# Tuning a nanobody against a bacterial carbonic anhydrase/acetyltransferase

The starting design was a 122-residue nanobody that laid its CDR3 loop across a largely hydrophobic patch on a bacterial carbonic anhydrase/acetyltransferase, with acidic side chains meeting a pair of target arginines nearby. All structures and binding effects here were predicted by a model, and experiments might show something different.

Target sequence: MENYYRVQIEPETRIAPNATVVGDVRLGKDVTVLFNATLRSEHGSRIVVGDRANVQENCCVHLNFGCTCTVGEGTIVGHGAILHGCTVGDNTLIGMGAIVMDDAVIGNNCMLAAGALIPRGMEVPDGMLAVGSPAKIRRPLTADEIEHIRVDAADYVMTGKELAENGIIYTGSNLPTDLMTIAIR

Starting nanobody: EVQLVESGGGLVQPGGSLRLSCAASGFTFSEFLMSWVRQAPGKGLEWIGEIDTKGTTNYNPSLKSLVTISRDNSKNTLYLQMNSLRAEDTATYYCTAEQIDFYALVAYIEYWGQGTTVTVSS

Backbone model:
């Protein structure tokens, strides 16, 4: 069953015109998908992006057959990050250029430093900072660091609204239905 | 040149107390989160605790009753007070400094001292 036109969005979802979103991809309310990001599922797999999350420029979200890749609510996926077949919790910051491999589980209120490589199956418990390639759990986040993630995610919601207001990116309410690279139902 | 230099280690008897210092130079000390980490012989690194730029501390729950971390930004110095020392507290104690640059999307800078050895033995 290979219907690639299965993307589900909300009226408040925001998507850059040059993003590629194909397959069973579900984008929540106030999600912002920025320029040149690619979210591609196929072959019974699914990508789920929770409310208020952002998937920044040049990110790649992909996975193997029959799996689910999740990004929790209010989570920040930094520029150029690669999420492949993993589970990412809520209010988590994936640093730019980080790579999160199959079956990895990143908890809530986590931070991955820029360029971190999370190996297959690695678990990062809630509230932890992970750094390096291959990544190690470095320490707990401070309360201020956790709050910073929440504030940054909220800032990206506002940035997305501003970009949409200026006609720079689409919303779920005005997304053209004839785009080849954003395969809505 | 960034330097973190630990001092105050040595031999101490069980039940004793010890205060470690870490003198910092080569960076803006007040802008860095400072922490202590230790490594017992033949074991991995164990995080002791931290003190952020606002002076808020956070400790390893298993060590919380035994340690106090403080900083003096005017002297660029980090401190670790340890009480009721036990043989298992024998380790090399490291000072670390780190900074997360949220404007560079979690660019991460980390400095380590050379360590100071604490031996708890009767």
């Amino acid at each position: 069953m290979e219907n690639y036109y299965r993307v589900q969005i909300e009226p408040e979802t925001r998507i850059a015109p040059n993003a590629t979103v194909v397959g069973d991809v579900r984008l929540g309310k106030d999600v912002t998908v920025l320029f040149n990001a690619t979210l591609r599922s196929e072959h019974g797999s699914r990508i789920v992006v929770g409310d208020r999350a952002n998937v920044q420029e040049n990110c790649c979200v992909h996975l193997n057959f029959g799996c689910t890749c999740t990004v929790g609510e209010g989570t920040i996926v930094g520029h150029g990050a690669i999420l492949h077949g993993c589970t990412v919790g809520d209010n988590t910051l994936i640093g730019m250029g980080a790579i999160v491999m199959d079956d990895a589980v990143i908890g809530n209120n986590c931070m991955l430093a820029a360029g971190a490589l999370i190996p297959r199956g690695m678990e990062v418990p809630d509230g932890m900072l992970a750094v390096g390639s291959p990544a190690k759990i470095r320490r707990p986040l401070t309360a201020d660091e956790i709050e910073h993630i929440r504030v940054d995610a909220a800032d990206y919601v506002m940035t997305g609204k501003e970009l949409a207001e200026n006609g720079i990116i689409y919303t779920g309410s005005n997304l053209p239905t004839d785009l080849m690279t954003i395969a809505i139902r | 040149e960034v330097q973190l230099v630990e001092s105050g280690g040595g031999l101490v008897q069980p039940g004793g107390s010890l205060r470690l210092s870490c003198a910092a130079s080569g960076f803006t000390f007040s802008e860095f989160l400072m922490s202590w980490v230790r490594q017992a012989p033949g074991k991995g690194l164990e995080w002791i605790g931290e003190i952020d730029t606002k002076g808020t501390t956070n400790y390893n729950p298993s060590l919380k009753s035994l340690v106090t971390i403080s900083r003096d930004n005017s002297k660029n110095t980090l401190y670790l007070q340890m009480n009721s020392l036990r043989a298992e507290d024998t380790a090399t104690y490291y000072c670390t400094a780190e900074q997360i640059d949220f404007y560079a999307l979690v660019a991460y800078i980390e400095y380590w001292g050379q360590g100071t050895t604490v031996t708890v033995s009767s």

Numbering runs sequentially along each chain, without an antibody scheme. Nanobody Ile100, Phe102, Val106 and Tyr108 covered the patch around target Leu93, Met111, Ala113, Leu129 and Val131. Nanobody Glu50, Glu98 and Glu110 formed salt bridges to the target's Arg138/Arg139 pair, while Lys54 in CDR2 paired with target Asp144. Each mutant was built on the best nanobody so far, the incumbent, and compared with it.

## 1. Positions 32, 54 and 104

Phe32 to Tyr, Lys54 to Ser and Ala104 to Gly left predicted affinity about the same. Position 32 had no lasting contact either way, and Gly104 only grazed target Met96 and Ala114. Ser54 gave up the salt bridge to target Asp144, suggesting that this pairing was dispensable here. The starting design stayed.

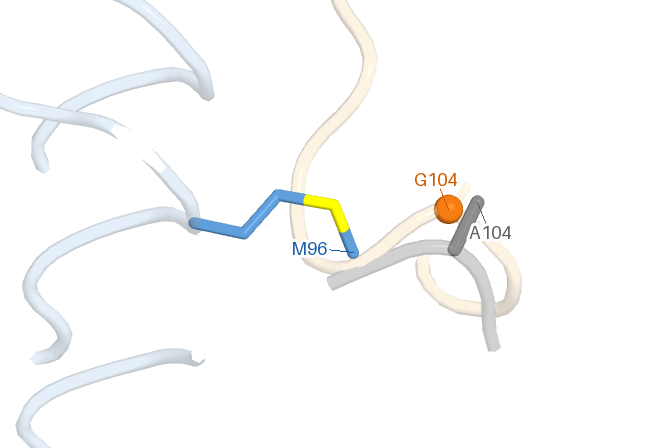
Ala104 to Gly beside target Met96, with the old side chain gray, the new one orange and target residues blue. These views use one predicted model apiece and draw its polar contacts as dashes; the text goes by what most predictions agree on, which may be fewer bonds.

## 2. Positions 33, 100 and 102

Leu33 to Ile, Ile100 to Leu and Phe102 to Met roughly matched the incumbent in silico and were not kept. Ile33 made less contact with target Arg139, and Leu100 held target Leu129 but left Met111. Met102 retained target Met111 and His148 while losing Leu93 and Glu145. New packing, including nanobody Tyr103 against target His148, may have compensated.

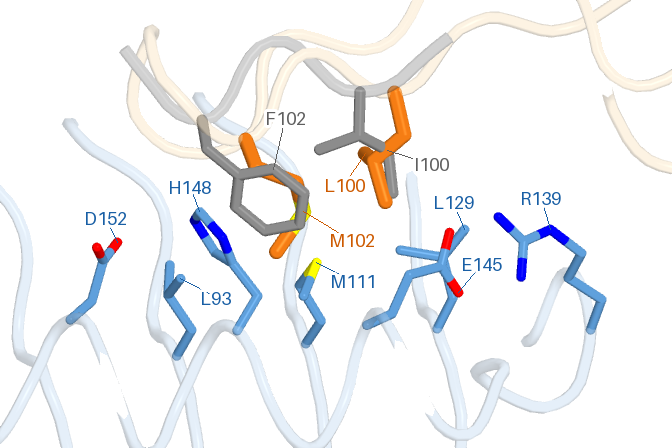
Phe102 to Met and Ile100 to Leu, with target Leu93, Met111, Leu129 and His148.

## 3. Positions 104, 107 and 110

With Ala104 to Ser, Ala107 to Ile and Glu110 to Asp, the modelled interaction was essentially unchanged, so the incumbent stood. Positions 104 and 107 still only brushed target Met96 and Ala114, respectively. The shorter Asp110 lost its salt bridge and packing with target Arg138, perhaps tolerably because other CDR3 residues still held that arginine.

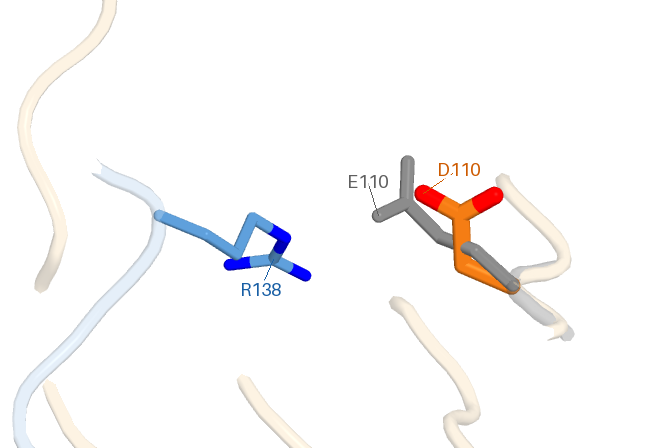
Glu110 to Asp beside target Arg138.

## 4. Positions 102, 104 and 108

Phe102 to Ile, Ala104 to Leu and Tyr108 to Val were predicted to weaken binding and were dropped. The mutant could not be placed reliably, leaving only the old contacts as clues. Tyr108 had rested on target Ala113, Leu129 and Val131 and hydrogen-bonded to Arg138. Valine lacks both that reach and the hydroxyl, a plausible cause, although the other mutations may have contributed.

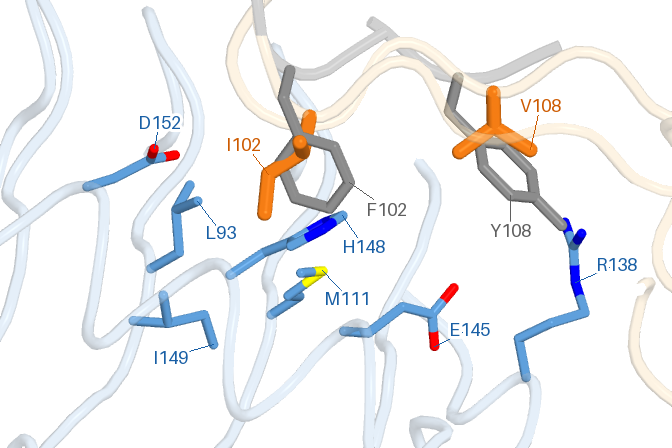
Phe102 to Ile and Tyr108 to Val, with target Leu93, Met111, Arg138 and His148.

## 5. Positions 50 and 98

Glu50 to Asp with Glu98 to Tyr brought no clear predicted gain or loss, and neither was retained. Asp50 preserved the salt bridge to target Arg139. Tyr98 gave up the ionic pairing with target Arg138 and Arg139, but lay against Arg139 and hydrogen-bonded to it, which may have offset the missing charge.

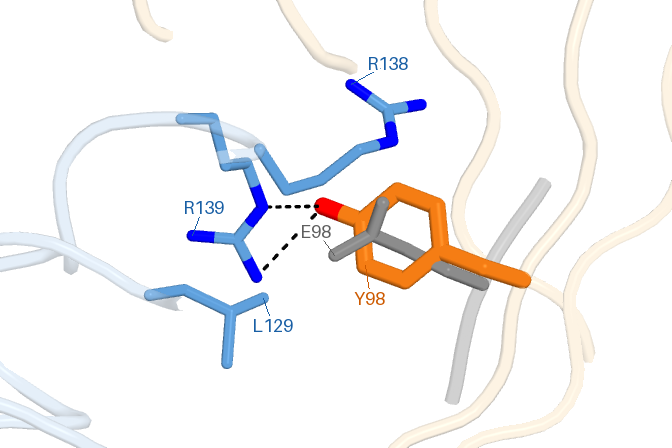
Glu98 to Tyr among target Leu129, Arg138 and Arg139.

## 6. Position 102

Phe102 to Leu outperformed the starting design in silico and became the incumbent. Leucine kept target Met111 and His148 but released Leu93 and Glu145. Elsewhere, nanobody Tyr103 settled against target His148, nanobody Val106 reached target Leu112, and nanobody Asp52 no longer sat near the like-charged target Asp144.

A smaller hydrophobic side chain may have let the loop seat better. However, Met102 came with similar shifts in mutant 2 and no overall benefit, so leucine's shape, or that mutant's other changes, presumably mattered.

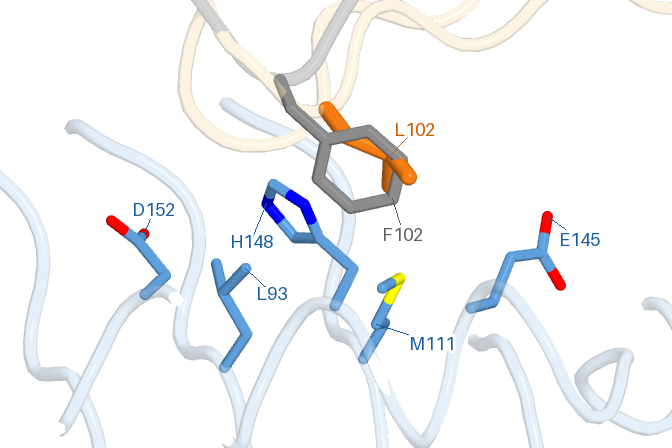
Phe102 to Leu among target Leu93, Met111, Glu145 and His148.

## 7. Positions 106, 108 and 110

Val106 to Ala, Tyr108 to Glu and Glu110 to Asp produced a large predicted loss and were discarded. No dependable binding geometry emerged. Val106 and Tyr108 had covered much of the hydrophobic patch, and Glu110 had paired with target Arg138. Putting a carboxylate over target Leu129 and Val131 would probably be costly even with an arginine nearby, but that mutation was not tested alone.

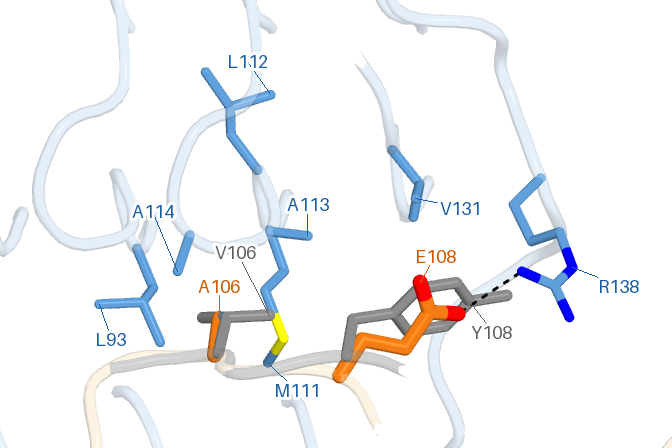
Val106 to Ala and Tyr108 to Glu, with target Met111, Ala113, Val131 and Arg138.

## 8. Position 98

Glu98 to Tyr, this time alone, lowered predicted affinity and was rejected. The salt bridges to target Arg138 and Arg139 again gave way to a hydrogen bond with Arg139, but now the packing on Arg139 went too. Nanobody Lys54 also lost target Asp144. An acid seemed to suit position 98 better, and the tolerance in mutant 5 may have depended on its Asp50 or Phe102.

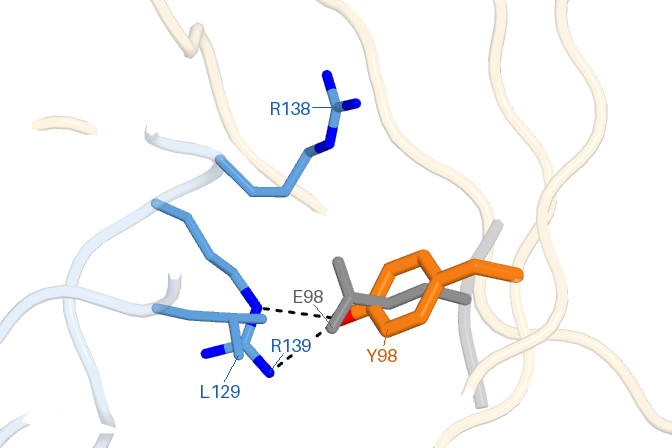
Glu98 to Tyr beside target Arg138, Arg139 and Leu129.

## 9. Positions 105 and 110

After Leu105 to Gly and Glu110 to Asp, the modelled interaction got stronger, and both were carried forward. Gly105 shed leucine's packing against target Gly78, His79 and Met96, yet kept the incumbent's main-chain hydrogen bond to Met96. Asp110 maintained the salt bridge to target Arg138, unlike in mutant 3. Glycine's backbone freedom might have eased the loop's fit, but the contacts offered no clear explanation, and neither mutation was isolated.

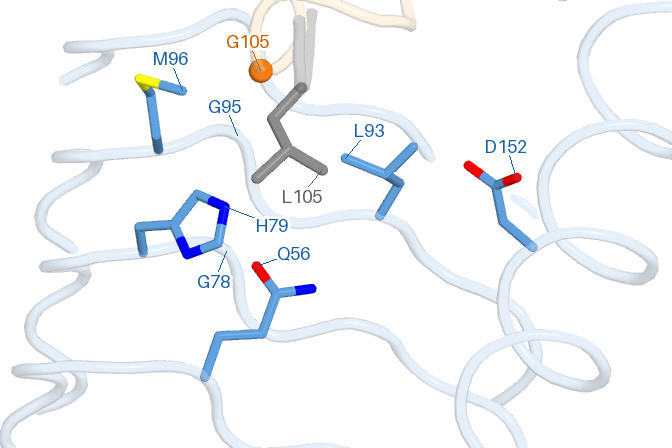
Leu105 to Gly near target Gly78, His79 and Met96.

## 10. Positions 53 and 106

Thr53 to Lys and Val106 to Ala made little difference to predicted binding, leaving the incumbent in place. Position 53 formed no persistent contact before or after. Ala106 lost target Leu93 and Gly95 but kept Met111, Ala113 and the main-chain hydrogen bond to Ala114. That backbone pairing may have mattered more than side-chain bulk.

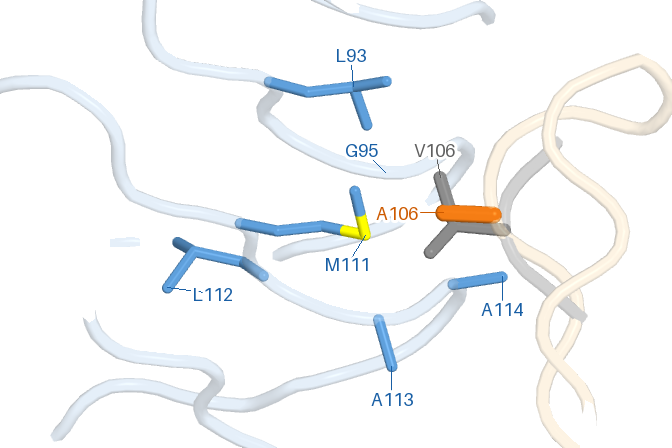
Val106 to Ala among target Leu93, Gly95, Met111, Ala113 and Ala114.

## 11. Positions 103, 104 and 109

Tyr103 to Asp, Ala104 to Thr and Ile109 to Glu came out about level in silico and were not adopted. Asp103 lost the ring's contact with target His148, Thr104 merely skimmed target Met96, and position 109 stayed unengaged. Nanobody Glu98 gained packing against target Arg138. The new charges were probably tolerated because they lay outside the core of the interface.

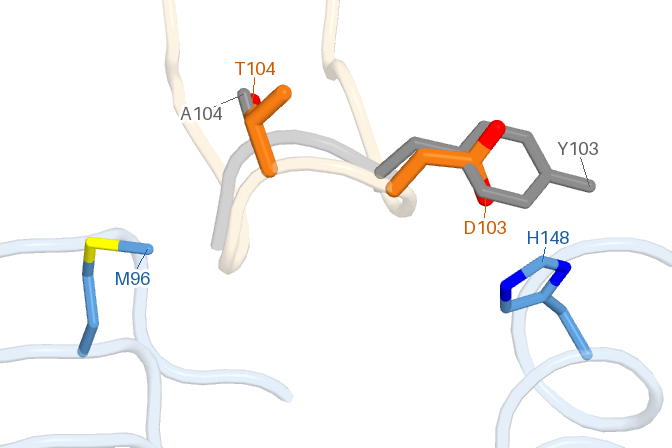
Tyr103 to Asp and Ala104 to Thr, with target Met96 and His148.

## 12. Positions 98, 104 and 106

Glu98 to Asp, Ala104 to Thr and Val106 to Ala gave a large predicted gain, and this mutant became the incumbent. Asp98 kept the salt bridges to target Arg138 and Arg139, and Thr104 remained marginal beside target Met96. Ala106 retained only target Ala113 and the main-chain bond to Ala114. Nanobody Leu102 gained a backbone hydrogen bond to target His148.

Shorter side chains at 98 and 106 may have drawn the loop closer. Thr104 and Ala106 had each appeared in neutral mutants, which points toward Asp98 or a cooperative effect without distinguishing between them.

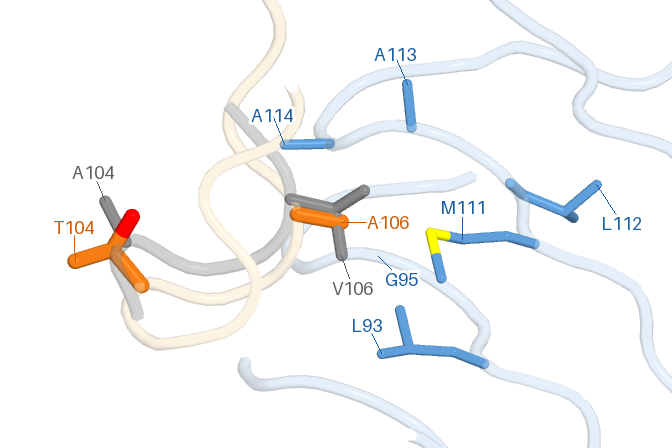
Val106 to Ala and Ala104 to Thr, with target Leu93, Met111, Ala113 and Ala114.

## 13. Positions 33 and 100

Leu33 to Trp with Ile100 to Arg underperformed badly in silico and was set aside. Its placement was too uncertain to assign contacts. Leu33 had leaned on target Arg139, and Ile100 on target Met111 and Leu129. Tryptophan may have crowded the site, while arginine would bring positive charge to a nonpolar surface near the target's own arginines. Either could have been responsible.

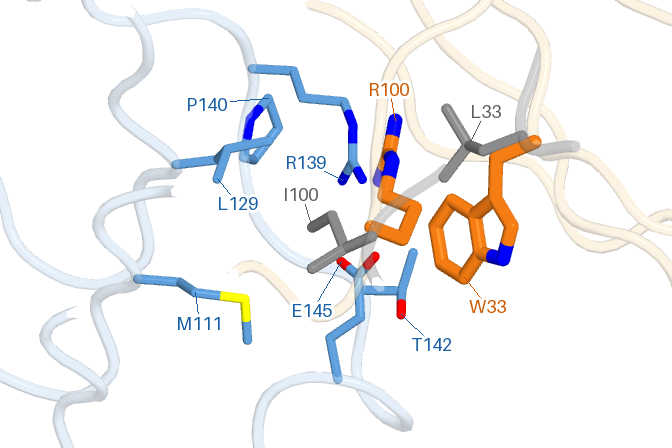
Ile100 to Arg and Leu33 to Trp laid onto the earlier design's pose, with target Met111, Leu129 and Arg139.

## 14. Positions 58 and 110

For Asn58 to Gly and Asp110 to Thr, predicted affinity was far lower, so the incumbent remained. Gly58 lost a faint contact with target Pro140, and neutral Thr110 could not form the salt bridge to target Arg138. Nanobody Trp112 and Asp98 also stopped packing against target Arg138 and Arg139, respectively. Since mutant 3 tolerated losing the same bridge, this wider loosening or added flexibility from Gly58 may explain the difference.

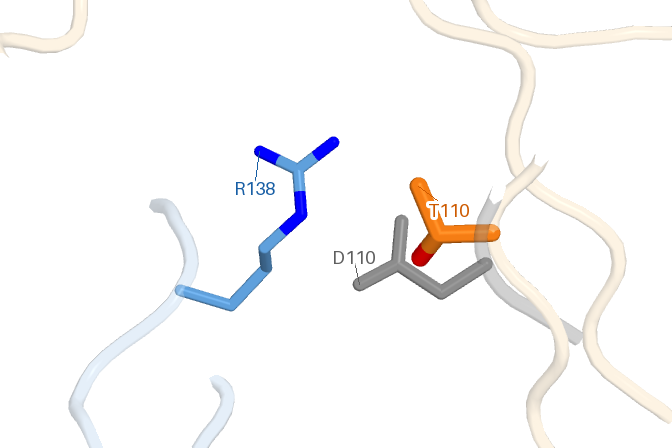
Asp110 to Thr beside target Arg138.

## 15. Positions 54 and 100

Lys54 to Glu and Ile100 to Tyr made the modelled interaction much weaker and were not kept. The charge reversal removed the salt bridge to target Asp144, while Tyr100 touched target Met111 but lost Leu129. Backbone hydrogen bonds from nanobody Leu102 to target His148 and from nanobody Gly105 to target Met96 also disappeared. Losing the bridge had been tolerated in mutant 1, so charge repulsion or displacement of the loop by tyrosine seemed likelier causes.

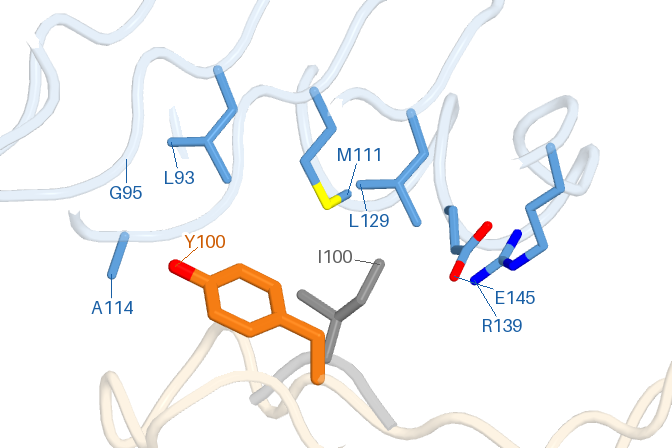
Ile100 to Tyr near target Met111, Leu129 and Arg139.

## The final design and what the target wants

The best design was mutant 12, predicted to bind far more strongly than the start. It carried Glu98 to Asp, Phe102 to Leu, Ala104 to Thr, Leu105 to Gly, Val106 to Ala and Glu110 to Asp.

Final nanobody: EVQLVESGGGLVQPGGSLRLSCAASGFTFSEFLMSWVRQAPGKGLEWIGEIDTKGTTNYNPSLKSLVTISRDNSKNTLYLQMNSLRAEDTATYYCTADQIDLYTGAAYIDYWGQGTTVTVSS

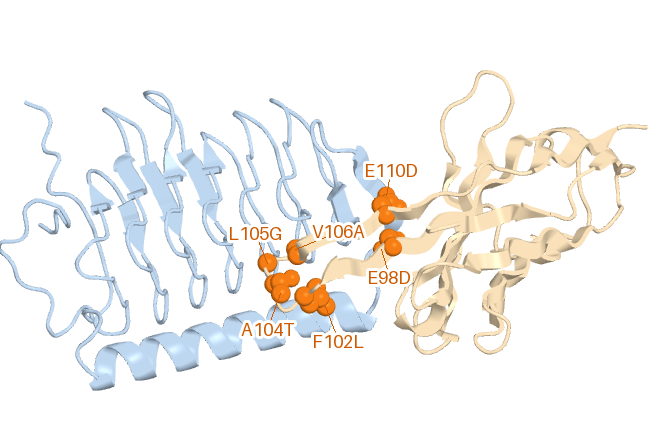
The final complex, with the target pale blue, the nanobody pale orange and side chains that differ from the start as orange spheres.

The predictions favored acids at nanobody positions 98 and 110, both aspartate in the best design, facing target Arg138 and Arg139. Over the hydrophobic patch, they favored medium aliphatic side chains at 100 and 102, plus Tyr108, which combined nonpolar packing with a hydrogen bond to target Arg138. Small residues sufficed at 105 and 106, where the nanobody backbone paired with target Met96 and Ala114. Nanobody positions 32, 53, 103, 104, 107 and 109 appeared tolerant.

The predictions disfavored combinations that replaced Tyr108, put bulky or charged residues at 100, or removed the acid at 110, and losing the acid at 98 was neutral at best. Trp33, Glu54 and Gly58 on the nanobody also deserve caution, though each appeared only alongside another mutation.